# Recognition of the ELC UEV domain by an antibody Fv

The binder covers a helical face of the UEV domain of Protein ELC from Arabidopsis thaliana, together with neighboring strands and an N-terminal loop. This surface mixes tryptophan and aliphatic side chains with charged ones.

Target sequence: ALSQRGPSSVPYEESNKWLIRQHLLNLISSYPSLEPKTASFMHNDGRSVNLLQADGTIPMPFHGVTYNIPVIIWLLESYPRHPPCVYVNPTADMIIKRPHAHVTPSGLVSLPYLQNWVYPSSNLVDLVSDLSAAFARDPPLYSRR

Starting Fv: VH: QVQLQESGPGLVKPSETLSLTCTVSGFSVSYSFWHWVRQAPGKGLEWLGVIFFAILTLYNTPFTSRLTISVDTSKNQFSLKLSSVTAADTAVYYCAREYRNGFDHWGQGTLVTVSS VL: EIVLTQSPDFQSVTPKEKVTITCRASQSVGTNLHWYQQKPDQSPKLLIKHASELQSGIPSRFSGSGSGTDFTLTINSLEAEDAATYYCQQDSSIQVTFGQGTKLEIK

Co-folded model of the target and the binder:
Amino acid sequence: ALSQRGPSSVPYEESNKWLIRQHLLNLISSYPSLEPKTASFMHNDGRSVNLLQADGTIPMPFHGVTYNIPVIIWLLESYPRHPPCVYVNPTADMIIKRPHAHVTPSGLVSLPYLQNWVYPSSNLVDLVSDLSAAFARDPPLYSRR
Amino acid sequence: QVQLQESGPGLVKPSETLSLTCTVSGFSVSYSFWHWVRQAPGKGLEWLGVIFFAILTLYNTPFTSRLTISVDTSKNQFSLKLSSVTAADTAVYYCAREYRNGFDHWGQGTLVTVSS
Amino acid sequence: EIVLTQSPDFQSVTPKEKVTITCRASQSVGTNLHWYQQKPDQSPKLLIKHASELQSGIPSRFSGSGSGTDFTLTINSLEAEDAATYYCQQDSSIQVTFGQGTKLEIK
């Protein structure tokens, strides 16, 4: 049977909203360079929906220097029961490394943490920690010369 | 610096709708978590609900059928409407921000009396 | 609903002495418990978040401790300006609740 949304026009289920609040509060506290906000998201089937995203940078320590890697983390409709969708978000001065074990040419991120996402324990702070570690081993972006 | 200020009528008739606005300065209402809390005279604090990131709302269980919280981003305001009020809804109403846990900024409070 | 019960309801205390206020939750809230001070005719002011984290700008004579169901707010060396009503608040679940308050007066 199809699940119906409550009376709200937002895509998130009422029963998930308190945990979404907690995940966002923890993210802001641990990674203040990521700013949650609402934006229009287009699914692969062409549907657009307004979703929460965390937009900004994450730290990547590399050879004694910490670089700031621009990313967008999208909280999809079933979040946190399902993982977020993560993209690297290069500026005009940056190039996505090809090939990369975790990042496609379009910027989509693939990590074991995302693939093995577990409700309710998986969260944004641990995701960013794992992402930062993975990028520190193999940077996903380079500056143009 | 972040400041919050409640405004609205101080007197509302029973069965009508209580309507309040919180004007926010020094911070965008489109970010973080914006709460309404009330305090009946001589009583403790009661949480009413929250709007966060301009679109998500959650209401305390006794208020889910009567309470609406909304945002006006062009005026940097968020608002409360409580329908079908009775004398039990007489209270000082506070707006508050939650940014990194806890209600770290509060308005001055406004007394609303429900009386014929 | 998680009920927060504070003790005592009222206390008259001498300046420079130590004051302890307790908050008991009807079920575990982990460390999702916060403390506020409210002076007469003023809005509440956040003192302690997450049971023990002192809010920026709050004097170090204030401290909090506890987890689960039993929490304590401590004022070391009370000052006259600390006369107020103190509230605990939990947000471990959607039904956010406050304690009934503890009123402190200075002798």
């Amino acid at each position: 049977a199809l699940s119906q949304r409550g009376p709200s026009s937002v895509p998130y289920e009422e029963s998930n909203k308190w945990l979404i609040r907690q995940h966002l509060l923890n993210l802001i506290s641990s990674y203040p360079s990521l700013e949650p906000k609402t934006a229009s998201f287009m699914h692969n089937d062409g549907r657009s929906v307004n979703l929460l995203q965390a937009d900004g940078t994450i730290p990547m320590p590399f050879h004694g220097v910490t670089y700031n890697i621009p990313v967008i983390i999208w909280l999809l409709e079933s979040y946190p029961r399902h993982p977020p969708c993560v993209y690297v978000n290069p500026t005009a001065d940056m190039i996505i490394k090809r090939p990369h074990a975790h990042v496609t040419p379009s910027g989509l991120v693939s990590l074991p943490y995302l693939q093995n996402w577990v409700y309710p324990s998986s969260n944004l702070v641990d995701l960013v920690s794992d992402l930062s570690a993975a990028f520190a081993r193999d940077p996903p972006l380079y500056s143009r010369r | 610096q972040v400041q919050l200020q409640e405004s609205g009528p101080g007197l509302v008739k029973p069965s009508e709708t209580l309507s309040l606005t919180c004007t926010v300065s020094g911070f965008s209402v489109s970010y973080s978590f914006w709460h309404w809390v009330r305090q009946a005279p001589g009583k403790g604090l009661e949480w009413l609900g929250v709007i966060f990131f301009a679109i998500l709302t959650l209401y305390n269980t006794p208020f889910t059928s009567r309470l609406t919280i909304s945002v006006d981003t062009s005026k940097n305001q968020f608002s409360l409407k409580l329908s079908s009020v009775t004398a039990a809804d007489t209270a000082v109403y506070y707006c508050a921000r939650e940014y990194r846990n806890g209600f770290d900024h509060w308005g001055q409070g406004t007394l609303v009396t429900v009386s014929s | 609903e998680i009920v927060l019960t504070q003790s005592p309801d009222f206390q008259s205390v001498t300046p420079k002495e130590k004051v302890t206020i307790t908050c008991r939750a009807s079920q575990s809230v982990g460390t999702n418990l916060h403390w506020y001070q409210q002076k007469p005719d003023q809005s509440p002011k956040l003192l302690i978040k997450h049971a023990s984290e002192l809010q920026s700008g709050i004097p170090s004579r204030f401290s909090g401790s506890g987890s689960g169901t039993d929490f304590t707010l401590t004022i070391n060396s009370l000052e006259a300006e600390d006369a107020a009503t103190y509230y605990c608040q939990q947000d471990s679940s959607i039904q956010v609740t406050f304690g009934q308050g503890t009123k402190l007066e200075i002798k």

Binder residues carry the prefix VH or VL, and all others belong to the target. Numbering is sequential along each chain. Every structure here is modelled, and every effect on binding is computed from those models rather than measured. Each design is compared with the parent, the best design up to that point.

## 1. VH Y31R and VH L58I

VH Y31 rests on K37, and VH L58 on K17 and W18. In the predictions, the double mutant looks like an improvement, and it becomes the parent. VH R31 forms a salt bridge with E35, while VH I58 keeps the leucine's partners. The new charge pair is a plausible cause, though neither substitution is tested alone.

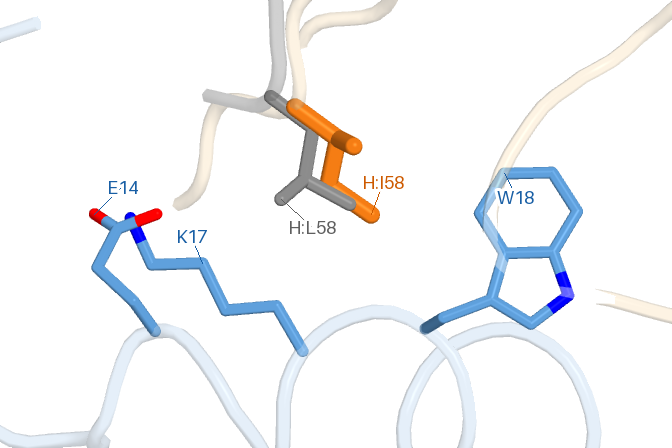
VH L58I beside K17 and W18, with the old side chain gray, the new one orange and target residues blue. Dashes in these pictures mark polar contacts in a single prediction; the text counts only contacts that most of the models share.

## 2. VH I58K, VH Y99L and VL S93Y

VH I58 contacts K17 and W18, VH Y99 contacts I28, and VL S93 makes a backbone hydrogen bond to W18. Given these substitutions, binding is expected to be about the same, and the parent stays. VH K58 pairs with E14, but VH L99 and VL Y93 only graze the target, so gains and losses may cancel.

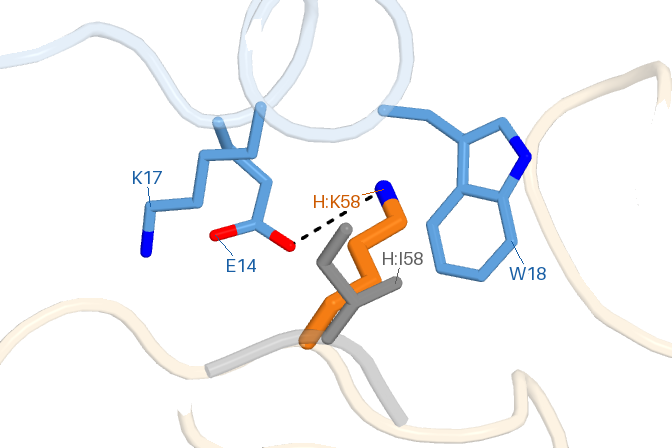
VH I58K with E14, K17 and W18.

## 3. VH I55S, VH R100I and VL I94P

In the parent, VH I55 lies against P11 and N50, VH R100 skims L25, I28, S29 and P32, and VL I94 hardly reaches W18. The predicted effect on affinity is beneficial, and all three are carried forward. VH S55 sits against V10 and hydrogen-bonds to T38, VH I100 meets S29, and VL P94 settles on W18. Closer fit at any of these sites could be responsible.

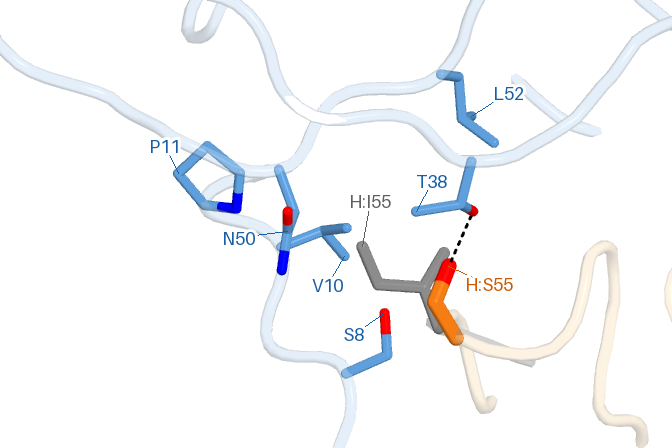
VH I55S among V10, P11, T38 and N50.

## 4. VH F53L, VL S92N and VL V96I

VH F53 contacts target L24, P36 and L52, VL V96 contacts W18, and VL S92 just brushes it. The computed consequence for complex formation is negligible, so the parent stays. VH L53 gives up L24 but retains the backbone hydrogen bond to T38, and VL I96 still meets W18. The hydrophobic replacements apparently do much the same work.

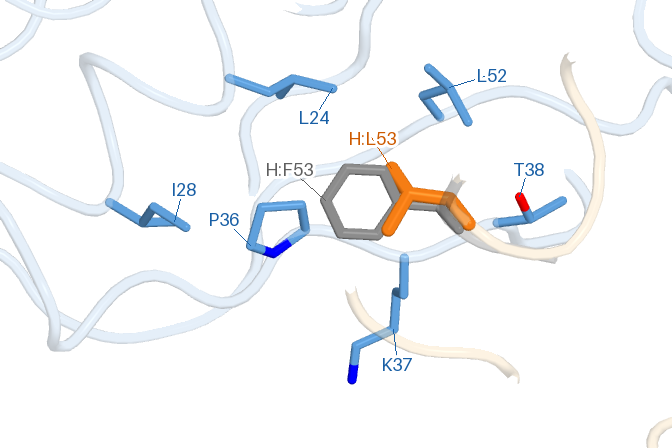
VH F53L with target L24, P36, T38 and L52.

## 5. VH F52L, VH F53L and VL S92N

Two of those substitutions return, now with a change at VH F52, which lies against R21. This mutant is predicted to bind better and becomes the parent. VH L52 keeps the R21 contact, VH L53 adds K37, VH F33 reaches L24, and VL D91 packs against R21. Comparison with design 4 points to VH F52L, whose smaller side chain may let its neighbors close in, although the absence of VL V96I could also matter.

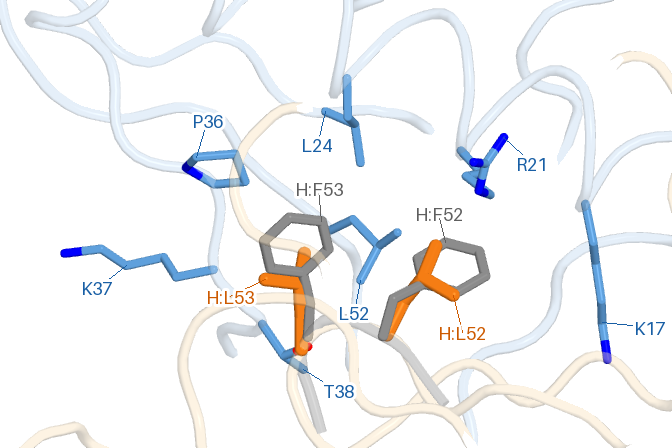
VH F52L and VH F53L near R21, L24, P36 and K37.

## 6. VH L52E and VH I100T

VH L52 contacts R21, and VH I100 covers I28 and S29. With this pair, the model expects diminished binding, and neither is kept. Both new residues retain those partners, but VH E52 makes no salt bridge with R21. Placing polar groups at these packing sites may cost hydration with little in return.

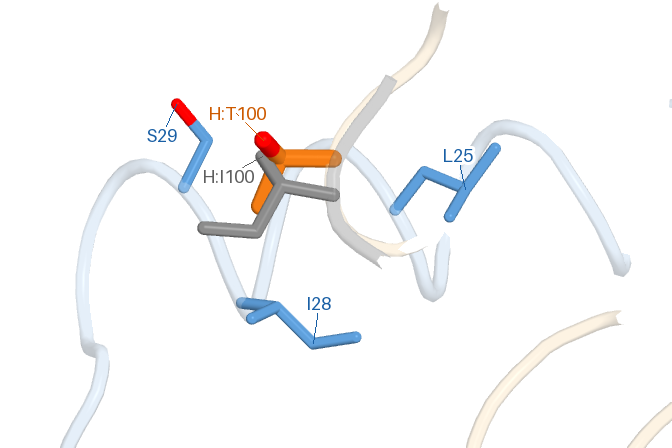
VH I100T beside L25, I28 and S29.

## 7. VH S55A, VH N101A and VL Q55E

VH S55 hydrogen-bonds to T38, VH N101 grazes Q22 and L25, and VL Q55 has no stable contact. Little effect on affinity is expected, and the parent stays. VH A55 loses the hydrogen bond but fits against S8, V10 and T38, while the other two lie off the interface. Small size may matter more here than the hydroxyl.

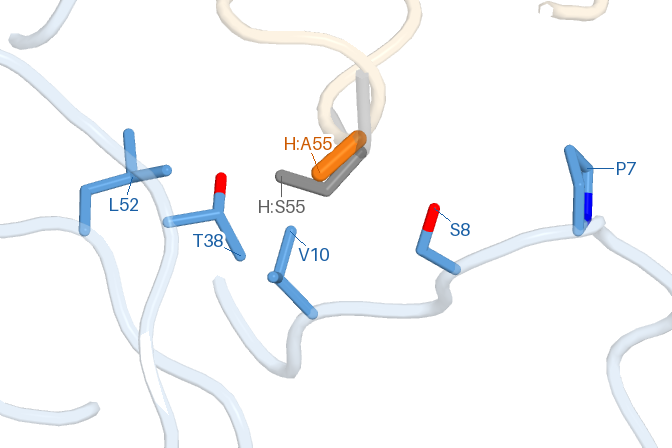
VH S55A with S8, V10 and T38.

## 8. VH Y99R, VH I100R and VH N101A

VH I100 rests on I28 and S29, while VH Y99 and VH N101 touch the helix only lightly. Complex formation is predicted to be about as favorable as before, so nothing is carried forward. VH R100 contacts I28 and hydrogen-bonds to its backbone, perhaps making up for the lost isoleucine.

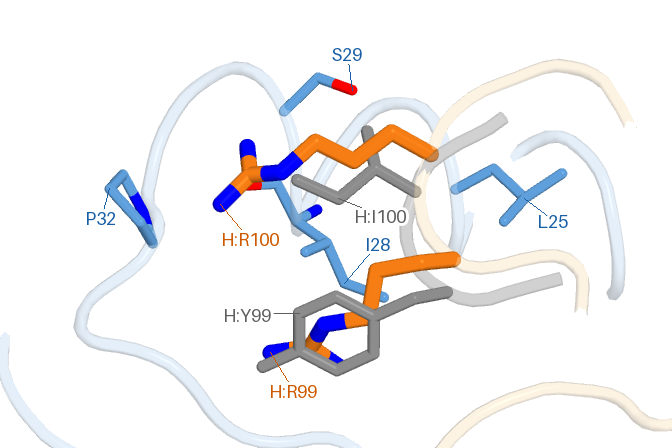
VH Y99R and VH I100R near L25, I28 and S29.

## 9. VH I100R and VL P94I

These restore two starting residues, replacing VH I100 on I28 and S29, and VL P94 on W18. In the predictions the mutant looks like a wash, and the parent stays. VH R100 still meets I28, and VL I94 meets W18. Tolerance of both reversions suggests that VH I55S mattered most in design 3.

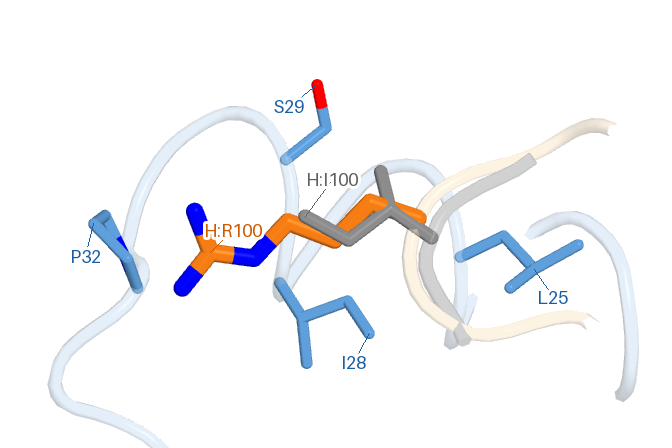
VH I100R with I28, S29 and P32.

## 10. VH E98Y and VH I100H

VH E98 forms a salt bridge with R21 and contacts L25, and VH I100 covers I28 and S29. Given these changes, weaker binding is expected, and both are dropped. VH Y98 keeps L25 but loses the salt bridge, whereas VH H100 keeps both partners. The missing charge pair is the likelier cause.

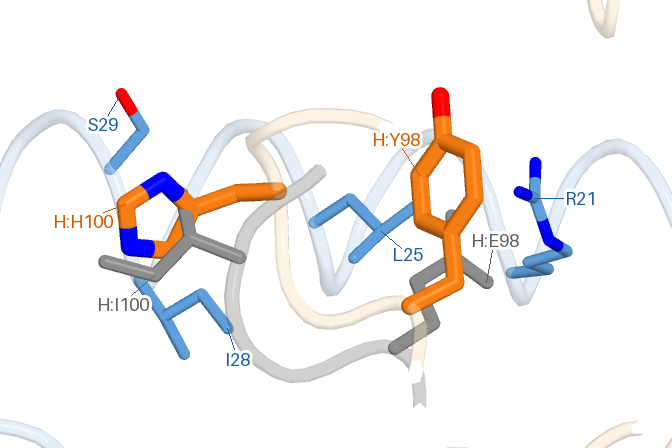
VH E98Y and VH I100H along R21, L25, I28 and S29.

## 11. VH R31L, VH S32G and VH I100R

VH R31 pairs with E35, VH S32 has no lasting contact, and VH I100 meets I28 and S29. The predicted effect on affinity is minimal, and the parent stays. VH L31 lies against E35 without a salt bridge, and VH R100 contacts S29. The charge pair gained in design 1 thus seems dispensable in this setting.

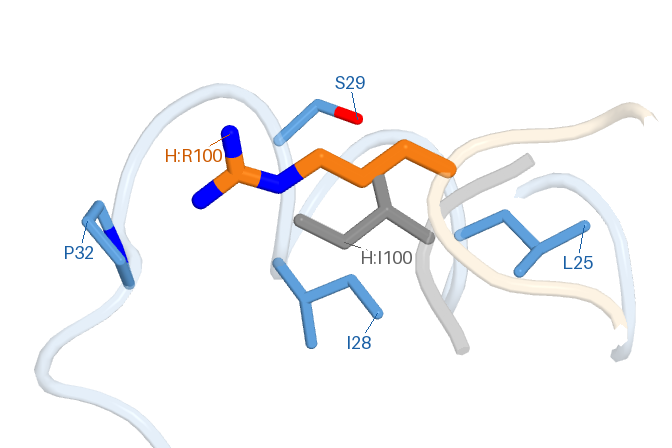
VH I100R beside L25, I28 and S29.

## 12. VH L52I and VH L53D

VH L52 contacts R21, and VH L53 nestles among target P36, K37 and L52. The computed consequence for complex formation is a large loss, and the pair is discarded. VH I52 still meets R21. VH D53 keeps its backbone bond to T38 but packs against P36 alone. A carboxylate in this largely nonpolar site probably carries a heavy desolvation cost, though the branched isoleucine may contribute.

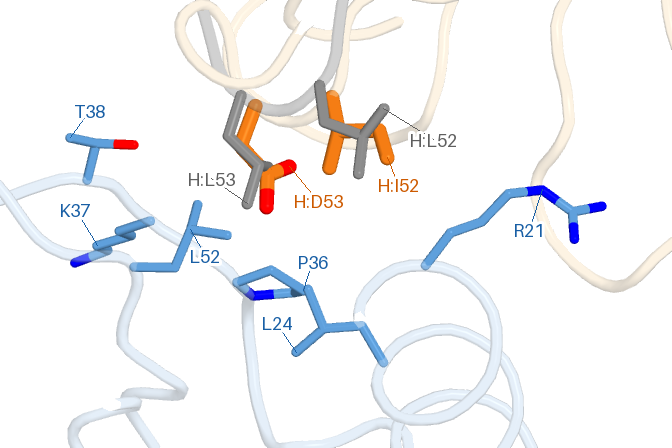
VH L52I and VH L53D with target R21, P36, K37 and L52.

## 13. VH S55V, VH I100R and VL Q55E

VH S55 contacts V10 and T38, VH I100 contacts I28 and S29, and VL Q55 lies off the interface. As modelled, the mutant looks like a step backward and is not kept. VH V55 adds P7 but loses the hydrogen bond to T38. The other two substitutions and VH S55A all appear in neutral designs, so valine's branched bulk is the main suspect.

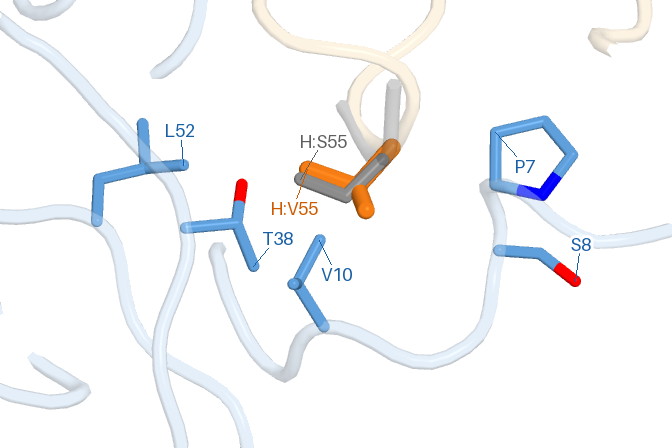
VH S55V near P7, V10 and T38.

## 14. VH T57I and VL P94I

VH T57 makes a backbone hydrogen bond to K17, and VL P94 rests on W18. The model expects these substitutions to reduce binding, so the parent stays. VH I57 keeps its bond and adds contact with S8, while packing on E35 and L24 loosens elsewhere. VL P94I is tolerated in design 9, which implicates VH T57I, but the contacts offer no clear reason.

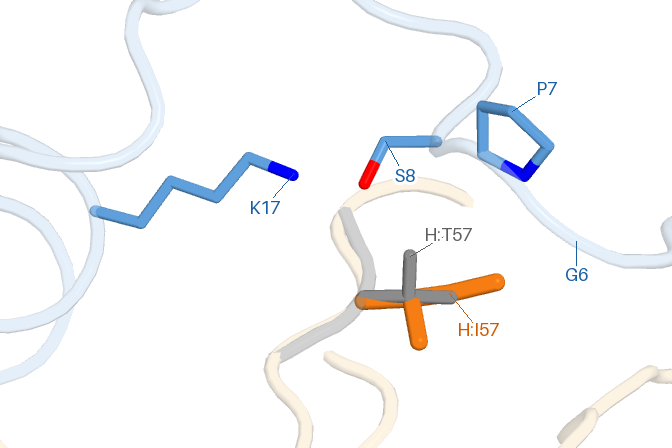
VH T57I with S8 and K17.

## 15. VH V50M, VL S93V and VL P94F

VL P94 lies against W18, which VH V50 and VL S93 only brush. The predicted effect on affinity is slightly detrimental, and none is kept. VH M50 reaches W18 and R21, VL V93 makes a backbone hydrogen bond to W18, and VL F94 packs against it. Packing on Y12, L24 and E35 is lost, so the added bulk may displace other loops.

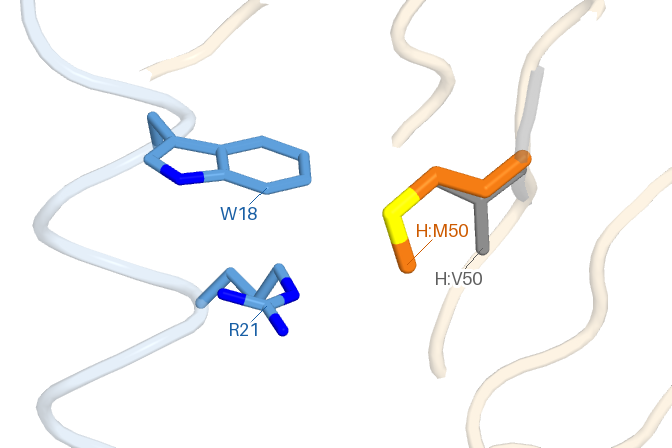
VH V50M beside W18 and R21.

## 16. VH S55E, VH I100R and VL N92Y

VH S55 hydrogen-bonds to T38, VH I100 covers I28 and S29, and VL N92 grazes W18. A slight loss in complex formation is predicted, and the parent stays. VH E55 trades the T38 bond for a backbone bond to R5, while VH R100 and VL Y92 gain hydrogen bonds to S29 and W18, respectively. A larger residue at VH 55 may again fit less well.

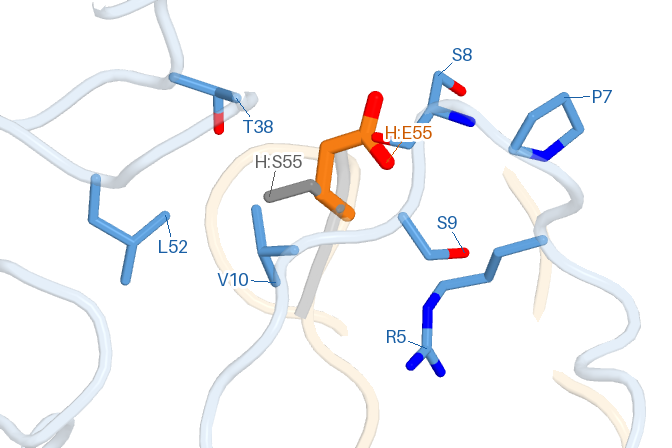
VH S55E among R5, V10 and T38.

## 17. VL S93Y and VL P94A

VL S93 skims W18, and VL P94 contacts it more fully. The mutant's predicted binding looks much like the parent's, and it is not adopted. VL Y93 makes a backbone hydrogen bond to W18, and VL A94 still packs there, suggesting that proline is not essential.

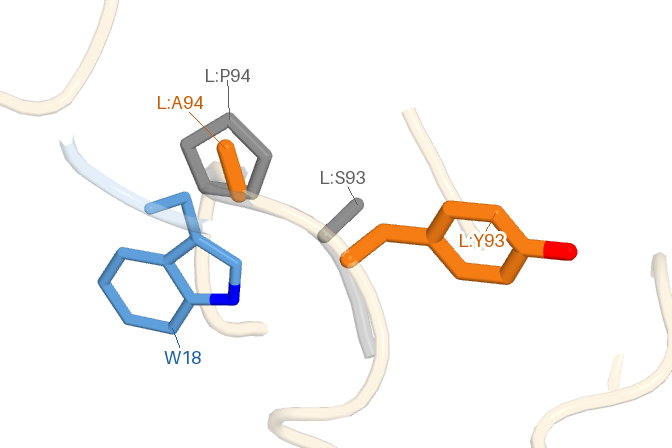
VL S93Y and VL P94A around W18.

## 18. VH L53F, VH S55G and VH I100R

VH L53 and VH S55 both hydrogen-bond to T38, the former through backbone, and VH I100 contacts I28 and S29. Given these substitutions, the model expects greatly diminished binding, and the parent stays. Both T38 bonds disappear, as does the salt bridge to E35. VH F53 meets L24 and P36, while VH G55 scarcely contacts the target. VH F53 and VH R100 are tolerated in earlier designs, so glycine may be loosening CDR-H2, alone or together with the larger ring.

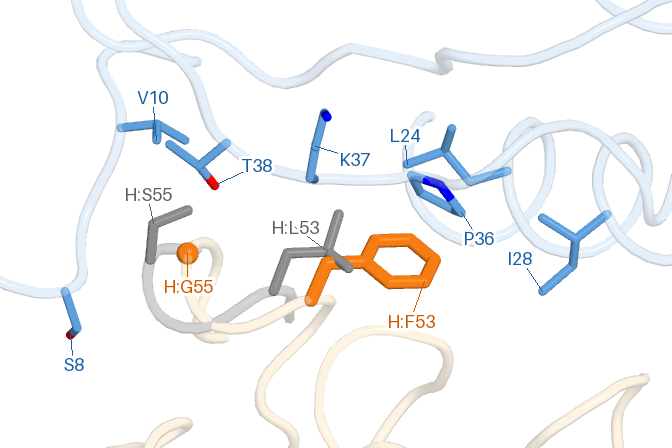
VH L53F and VH S55G with V10, L24, P36 and T38.

## What the target wants from a binder

Design 5 is the best overall, with a confidently modelled interface and predicted binding far better than that of the starting Fv. It carries VH Y31R, F52L, F53L, I55S, L58I and R100I, together with VL S92N and I94P.

Final Fv: VH: QVQLQESGPGLVKPSETLSLTCTVSGFSVSRSFWHWVRQAPGKGLEWLGVILLASLTIYNTPFTSRLTISVDTSKNQFSLKLSSVTAADTAVYYCAREYINGFDHWGQGTLVTVSS VL: EIVLTQSPDFQSVTPKEKVTITCRASQSVGTNLHWYQQKPDQSPKLLIKHASELQSGIPSRFSGSGSGTDFTLTINSLEAEDAATYYCQQDNSPQVTFGQGTKLEIK

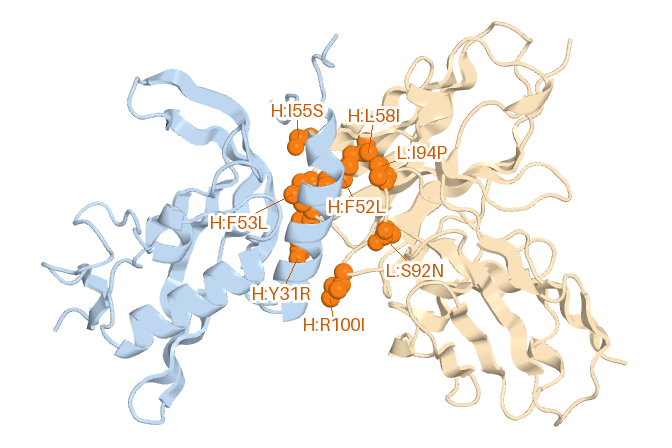
The final complex, with the target pale blue, the binder pale orange and side chains that differ from the start as orange spheres.

On the helix, the predictions favor acidic partners for R21, supplied by VH E98 and VL D91, with nonpolar packing from VH F33 and VH L52. W18 is held by VH W47, VH I58, VL P94 and VL V96, and extra bulk around it brings no predicted gain.

Against the strands and loop, they favor a hydrophobic residue at VH 53, serine or alanine at VH 55, and an intact backbone bond to T38. VH L56 and VH T57 complete this loop's contact with K17. There is more latitude at VH 31 (arginine or leucine), VH 100 (isoleucine or arginine) and VL 94.

The predictions argue against acidic residues at VH 52 or VH 53, glycine or larger side chains at VH 55, isoleucine at VH 57, and loss of the charge at VH 98. Each of these cautions is inferred from substitutions made in combination.